The target is a DUF7848 domain-containing protein from Streptomyces, possibly just one domain of it.

Target sequence: MTRSVLRFVTHRIRQHPDTDVTFEAECLNCDWTATPSTDGAAVDLDCMRHTGRTEHGGFRRVCTSFALVERAE

Starting minibinder sequence: GASAKAIKKAAVKLYHEVVEEYIEALLELEQLAKKGDKAAAKKKKKALKKKFKKKLKIFKKLLKAAGSGSSAAAKQLRRFRDRFKRFLKKLQ

A model of the two together, with the target as the first chain:
């Protein structure tokens, strides 16, 4: 990574404290979608069960989080 | 199915919409406060409260459709409902 110009002001990024992370998944071989959840492991398990039923192994996974960026100084 | 799965999909979508609107509004309210425009800030808060109350009613319908109890779906929907209530409190 090249740093030809210092362009960063000191900042911190974190998950917005008033929000939850959510997880979703959709099969790439049919129209099946996982039940969305705040528990990512539950979504992954749902996908594995789908594969067990269908032999479809490919999924689009989406993790949605909201960030808060604050100036550190 | 169209029952539990559809309900959770709708709930997550509505939750994302409310969070996005809340975070957007916080910046606008901060900027209005910096300008000292109390009337505009009050009007914006009132409009947000009205919108969020409508969405909370929709969320409560989804929770009712999911059934009351300790099911994983109902528990998650109650968590989102409590977040909406917290957002409304912060707009006081």
């Amino acid at each position: 990574m090249t740093r030809s110009v210092l362009r960063f002001v000191t900042h911190r990024i974190r998950q917005h404290p008033d929000t939850d992370v959510t997880f979703e998944a959709e099969c790439l071989n049919c129209d099946w979608t996982a039940t969305p959840s705040t528990d990512g492991a539950a979504v992954d398990l749902d996908c594995m069960r789908h594969t067990g039923r269908t032999e479809h192994g490919g999924f689009r996974r989406v993790c949605t989080s909201f960030a808060l960026v604050e100036r550190a100084e | 199915g169209a029952s539990a799965k559809a309900i959770k999909k709708a709930a997550v979508k509505l939750y994302h919409e409310v969070v996005e609107e809340y975070i957007e509004a916080l910046l606008e309210l901060e900027q209005l406060a910096k300008k000292g425009d109390k009337a505009a800030a009050k009007k914006k808060k009132k409009a947000l409260k009205k919108k969020f109350k409508k969405k909370l009613k929709i969320f409560k319908k989804l929770l009712k459709a999911a059934g009351s109890g300790s099911s994983a779906a109902a528990k998650q929907l109650r968590r989102f409902r409590d977040r909406f209530k917290r957002f409304l409190k912060k707009l006081q």

All structures and outcomes described here are computed predictions rather than measurements, and real binding may differ.

## Variant 1: L26A/F80M

For L26A/F80M, the predicted verdict is neutral. Binder L26, in helix 1, only grazes target H16, so alanine has little to give up. In helix 3, F80 rests against target T38, whereas methionine just brushes target T22 and T38. Neither original side chain seems essential. The starting design remains the incumbent, the best design so far and the base for the next variant.

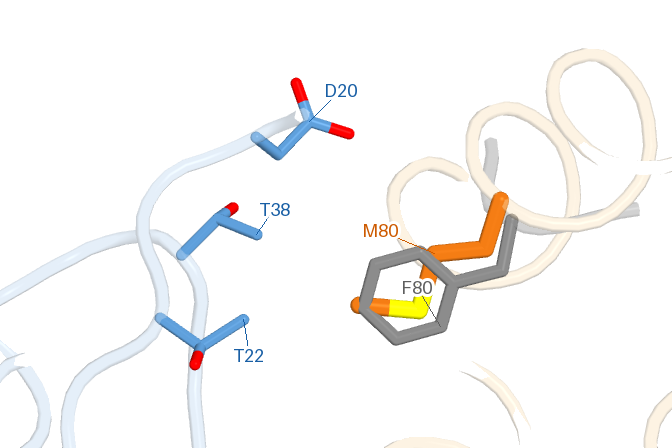
F80M near target D20, T22 and T38, with the old side chain gray, the new one orange and target residues blue. The close-ups each come from a single predicted structure, whose polar contacts are dashed; the text counts only contacts that most of the models share.

## Variant 2: K8Y/V12S/R79Y

K8Y/V12S/R79Y leaves the binder's predicted hold looser than the incumbent's. In helix 1, Y8 and S12 both hydrogen-bond to target E24, but the bond from binder K8 to the backbone of target P36 disappears. In helix 3, position 79 trades a salt bridge with target D20 for packing against P36 and S37. The binder shifts on the target, and the new bonds apparently do not repay what is lost.

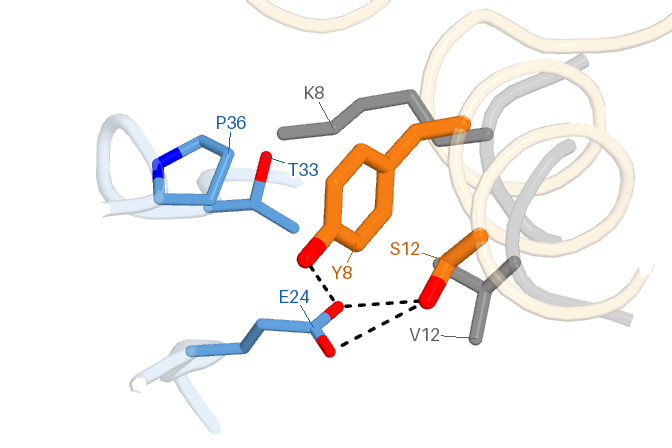
K8Y and V12S near target E24, T33 and P36, with the old binder laid onto the new pose.

## Variant 3: Y15K/E20F/F80I

The Y15K/E20F/F80I variant is predicted to bind far less tightly than the incumbent. Binder Y15, in helix 1, normally lies against target D20 and T22 and hydrogen-bonds to the D20 backbone, while binder E20 and F80 meet target F66 and T38, respectively. The variant cannot be placed reliably, so its contacts are unknown. Losing tyrosine's ring and hydroxyl is one plausible cause.

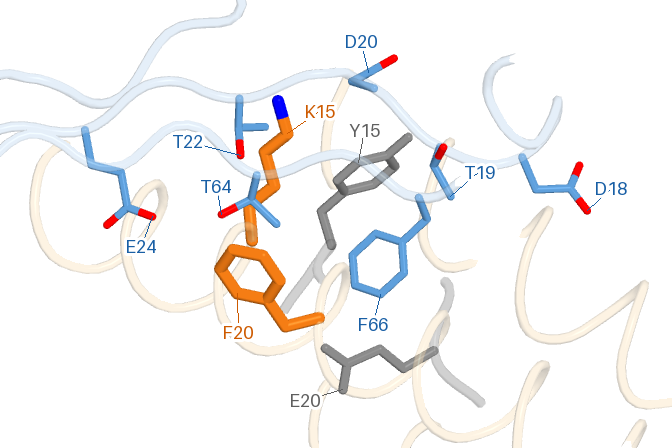
Y15K and E20F near target D20, T22 and F66.

## Variant 4: E20Y/R83K

After E20Y/R83K, the binder is expected to bind about as before, and the incumbent stays. Despite its ring, tyrosine makes less contact with target F66 than glutamate does. In helix 3, lysine gives up arginine's packing against target D18 but keeps the salt bridge to D20, which suggests that a positive charge may suffice at 83.

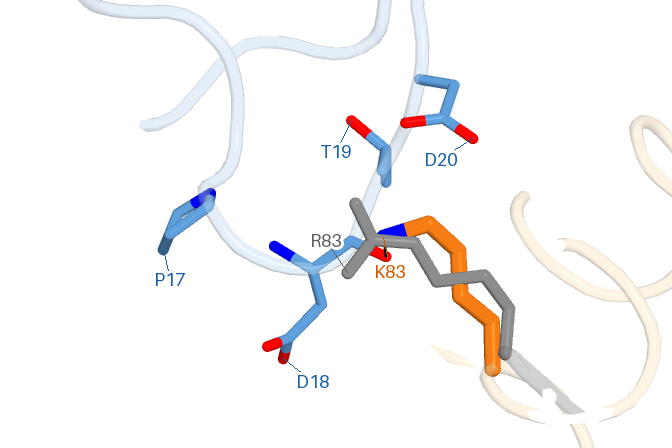
R83K beside target P17, D18, T19 and D20.

## Variant 5: K8F/I23N/R79K

K8F/I23N/R79K is modelled as a worse binder than the incumbent. F8 still lies against target T35 and P36, though without lysine's backbone hydrogen bond, and K79 preserves the salt bridge to target D20. In helix 1, asparagine loses the packing of binder I23 against target H16 and F66. A small polar side chain probably suits those rings poorly, although this edit is not tested alone.

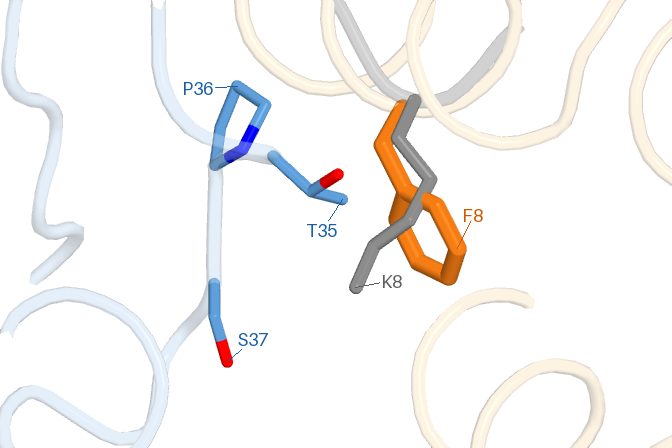
K8F beside target T35, P36 and S37.

## Variant 6: V12K/Q76I

With the incumbent as the baseline, V12K/Q76I lowers predicted affinity. Position 12 exchanges packing against target P36 for a salt bridge with E24. In helix 3, isoleucine touches target P36 and S37 but cannot reproduce glutamine's hydrogen bonds to S37 and the T38 backbone. Charged groups pay a price for shedding water, which may be why the new salt bridge fails to compensate.

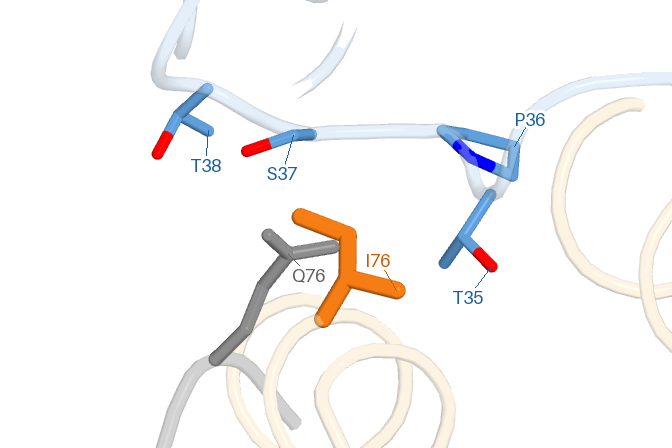
Q76I beside target T35, P36, S37 and T38.

## Variant 7: Y15R/I23R/K90R

For Y15R/I23R/K90R, the computed verdict is a large loss, and no dependable binding arrangement emerges. K90R, in helix 3, retains the charge that pairs with target D18. The other edits look more disruptive, since they put charges where binder Y15 fits against target D20 and T22, and binder I23 against target H16 and F66.

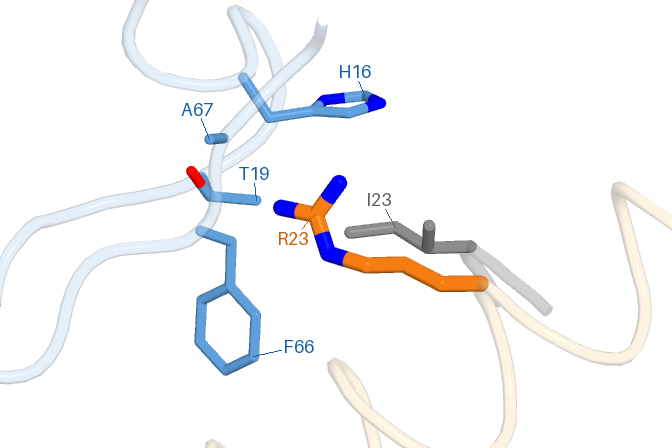
I23R near target H16, T19, F66 and A67, with the variant laid onto the earlier design's pose.

## Variant 8: Y15W/V19Y/I23M

Y15W/V19Y/I23M loosens the modelled grip relative to the incumbent. Tryptophan keeps contact with target T22 but loses both the packing and the hydrogen bond at D20. Y19 reaches the same target residues as valine, T19 and F66, while M23 keeps target H16 and loses F66. Extra bulk along this face of helix 1 thus brings no new partners.

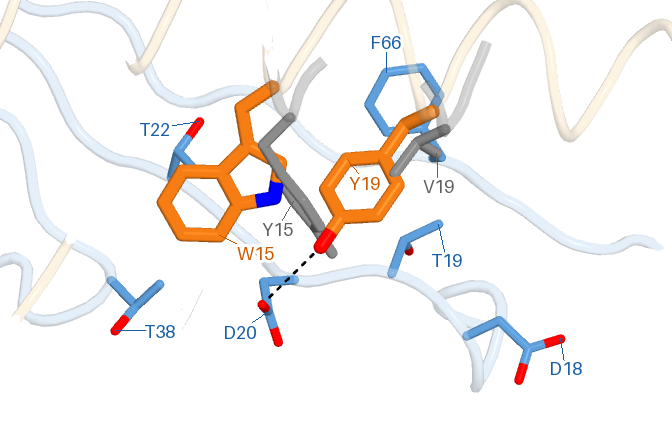
Y15W and V19Y near target T19, D20, T22 and F66.

## Variant 9: K9L/E20M

The K9L/E20M variant is predicted to bind more tightly than the incumbent and takes its place, so both edits carry forward. Leucine gives up lysine's hydrogen bond to target T33 and its contact with P36, only skimming E24 and T33. Methionine lies against target F66 just as glutamate does. Nearby, binder K5 and K8 switch hydrogen-bond partners on the target backbone.

These contacts do not clearly explain the gain. An uncharged, greasy side chain may be a better neighbour for the F66 ring, but either edit could be responsible.

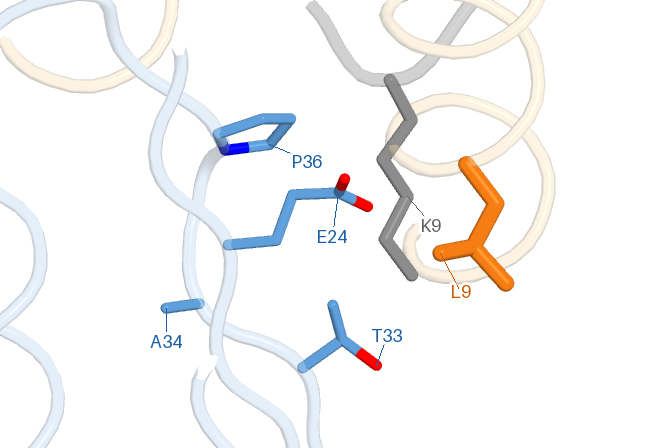
K9L near target E24, T33, A34 and P36.

## Variant 10: Y15H/I23S/Q76Y

After Y15H/I23S/Q76Y, the binder is expected to bind much more loosely than the new incumbent, and its position on the target is uncertain. Histidine may be too short to reach the target D20 backbone, and serine offers little surface to target H16 and F66. The glutamine that hydrogen-bonds to target S37 is also gone.

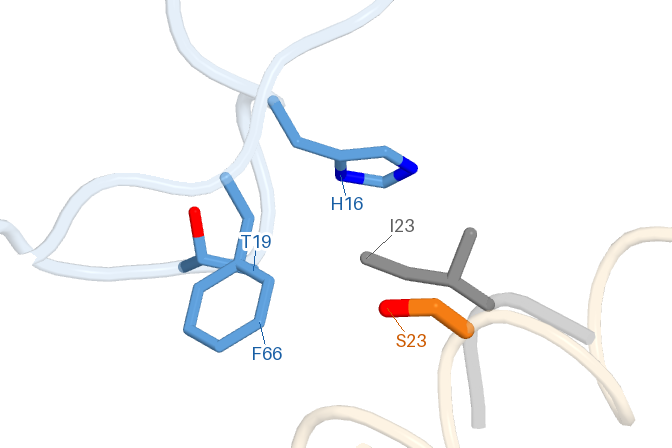
I23S near target H16, T19 and F66, with the variant laid onto the earlier design's pose.

## Variant 11: Y15S/H16I/R79Y

Y15S/H16I/R79Y is computed to be a far worse binder than the incumbent. Binder H16, in helix 1, normally hydrogen-bonds to target T22 and leans on T64 and F66, while the incumbent's R79 bonds to target T38. Both are replaced along with Y15. No trustworthy complex is available to inspect, but stripping neighbouring anchors from helix 1 could account for the drop.

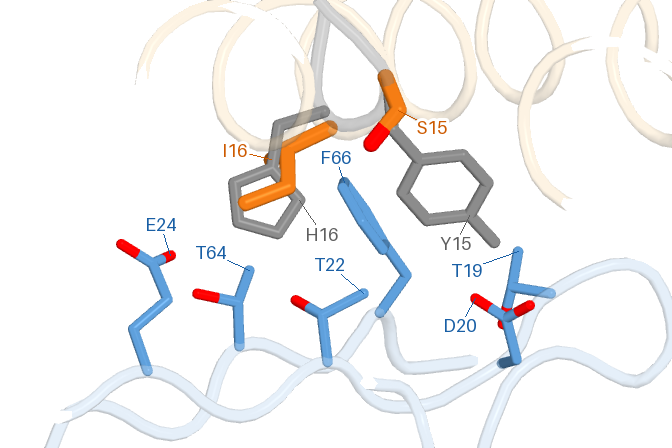
H16I and Y15S near target D20, T22, T64 and F66.

## Variant 12: Y15F/M20A/R79H

Against the incumbent, Y15F/M20A/R79H reduces predicted affinity. Phenylalanine lacks tyrosine's hydroxyl, loses the bond to the target D20 backbone and hardly meets that residue. Alanine at 20 scarcely reaches target F66. H79 hydrogen-bonds to target D20 instead of T38, and binder Q76 loses its bond to target S37. A ring alone may be insufficient at 15, though the other edits share the suspicion.

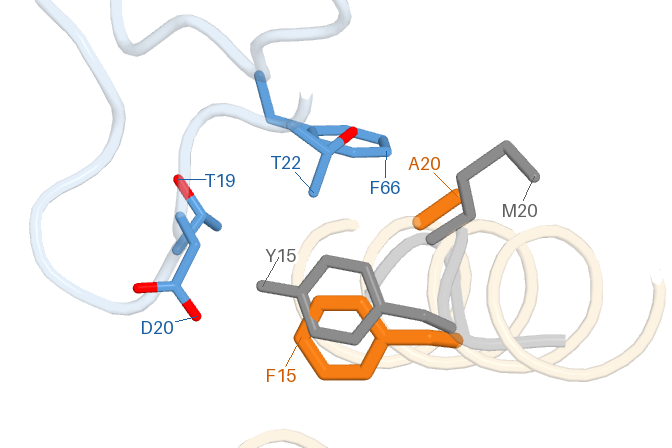
Y15F and M20A near target T19, D20, T22 and F66.

## Variant 13: K8A/A72R/Q76L

For K8A/A72R/Q76L, the predicted verdict is a gain, and all three edits join K9L/E20M in the new incumbent. Binder A72, in helix 3, has no lasting target contact. Arginine reaches across to lie against target T35 and A42, hydrogen-bond to the T35 backbone and form a salt bridge with D46 on a target helix.

L76 replaces a hydrogen bond to target S37 with packing against P36 and S37, and A8 retains only P36. Binder L9 now touches that proline too. A nonpolar cluster around it and the longer reach of arginine are both plausible contributors.

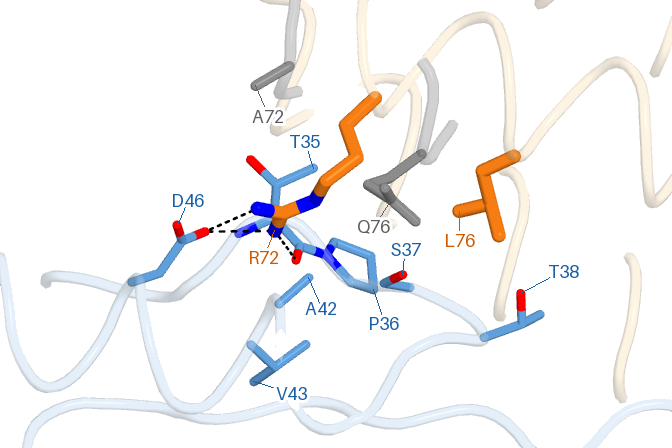
Q76L and A72R near target T35, P36, S37, A42 and D46.

## Variant 14: A8S/H16T

A8S/H16T leaves the predicted hold weaker than the incumbent's. Serine touches target P36 as alanine does. Threonine, shorter than histidine, loses the hydrogen bond to target T22 and only brushes T64 and F66. The contacts point toward binder position 16, although added polarity at 8 could also cost something.

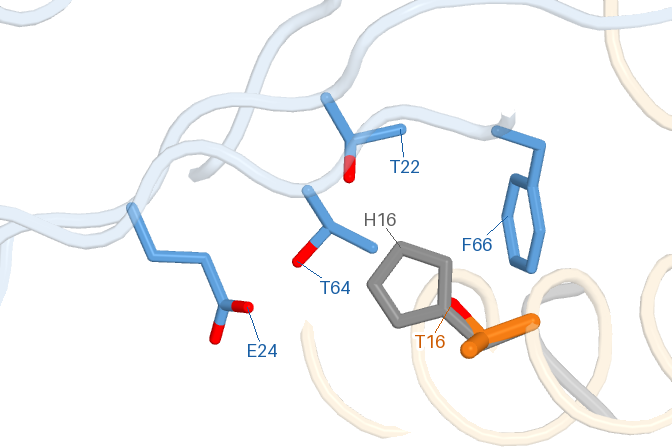
H16T near target T22, E24, T64 and F66.

## Variant 15: M20E/R72A/L76Q

The M20E/R72A/L76Q variant is modelled to bind less tightly than the incumbent. Each edit restores a starting residue. E20 still meets target F66, A72 lets go of target T35, A42 and D46, and Q76 hydrogen-bonds to the target backbone at P36 and T38. The incumbent's three residues appear useful as a group, but their shares cannot be separated.

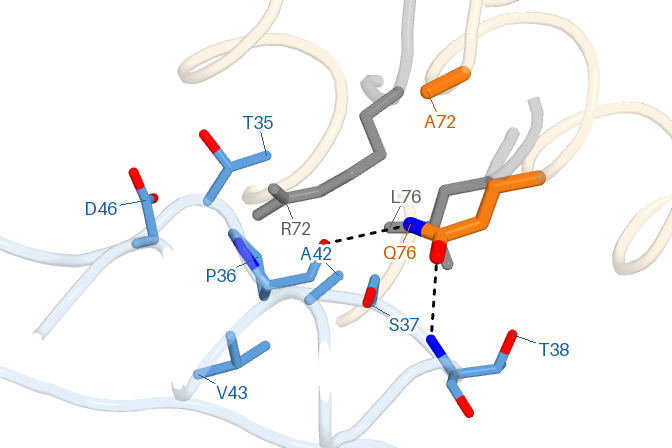
L76Q and R72A near target T35, P36, S37, T38, A42 and D46.

## Variant 16: Y15T/H16I/R72H

After Y15T/H16I/R72H, binding is expected to be looser than the incumbent's. Binder T15 makes no stable target contact, and I16 keeps target T64 but loses T22 and F66. H72 meets target S37 and bonds to the P36 backbone, without the salt bridge to D46. The result again fits an anchoring role for binder Y15 and H16.

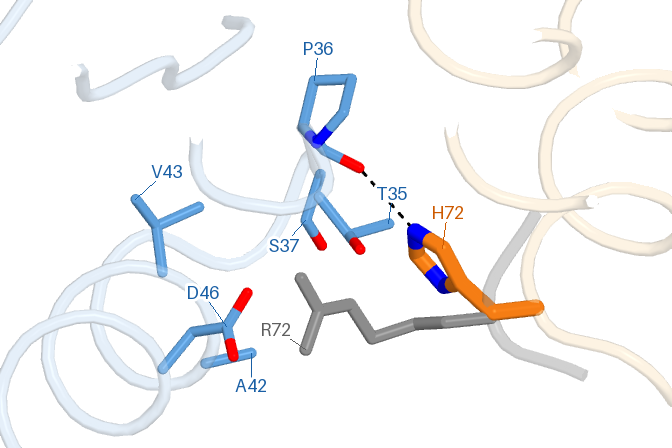
R72H near target T35, P36, S37, A42 and D46.

## Variant 17: V19A/R72S/R83K

V19A/R72S/R83K is predicted to be about as good a binder as the incumbent, which stays. A19 keeps target F66 but loses T19, and K83 keeps only the salt bridge to target D20. S72 merely grazes target T35. That so much contact can go at little cost cautions against crediting R72 alone for the gain in variant 13.

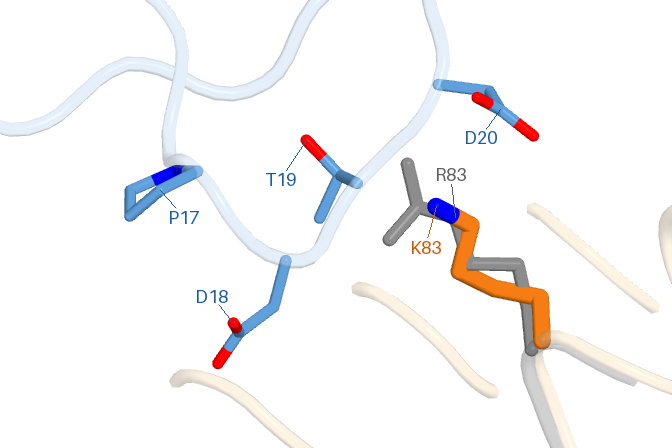
R83K beside target P17, D18, T19 and D20.

## What the target favors

The best design is variant 13, which carries K8A/K9L/E20M/A72R/Q76L and is predicted to bind far better than the start.

Final sequence: GASAKAIALAAVKLYHEVVMEYIEALLELEQLAKKGDKAAAKKKKKALKKKFKKKLKIFKKLLKAAGSGSSRAAKLLRRFRDRFKRFLKKLQ

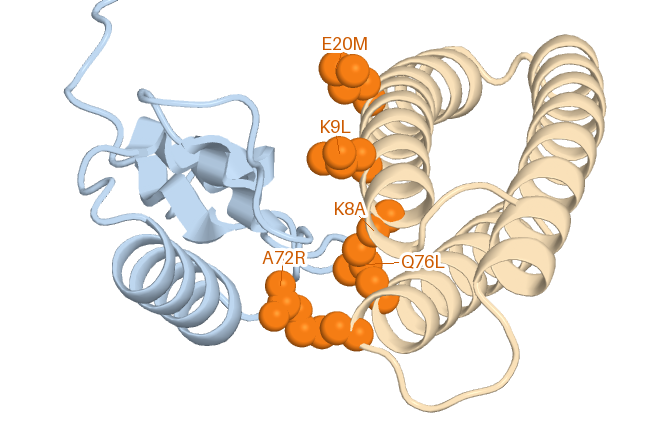
The final complex, with the target pale blue, the binder pale orange and side chains that differ from the start as orange spheres.

The predictions favor an interface built on the binder's helix 1. Tyrosine at 15 combines packing with a hydrogen bond to the target D20 backbone, histidine at 16 links target T22 with T64 and F66, and isoleucine at 23 covers target H16 and F66. Every variant that changes any of these fares worse, though always with other edits present. Methionine is a favored choice at binder position 20, beside target F66, and a small nonpolar residue seems enough at 19.

Around target P36, the predictions favor aliphatic binder side chains: A8, L9, V12 and L76. Hydrophobicity alone is no guarantee, since variants with aromatics at 8, or isoleucine or tyrosine at 76, lose ground. The target's acidic loop at D18 and D20 appears to suit positive charges at binder positions 79, 83 and 90, with lysine tolerated at 83. Arginine at 72 reaches target D46 but seems dispensable.

The predictions argue against charged, smaller or bulkier replacements at binder positions 15 and 23, against giving up histidine at 16, and against trading the packing at 12 for a polar contact with target E24.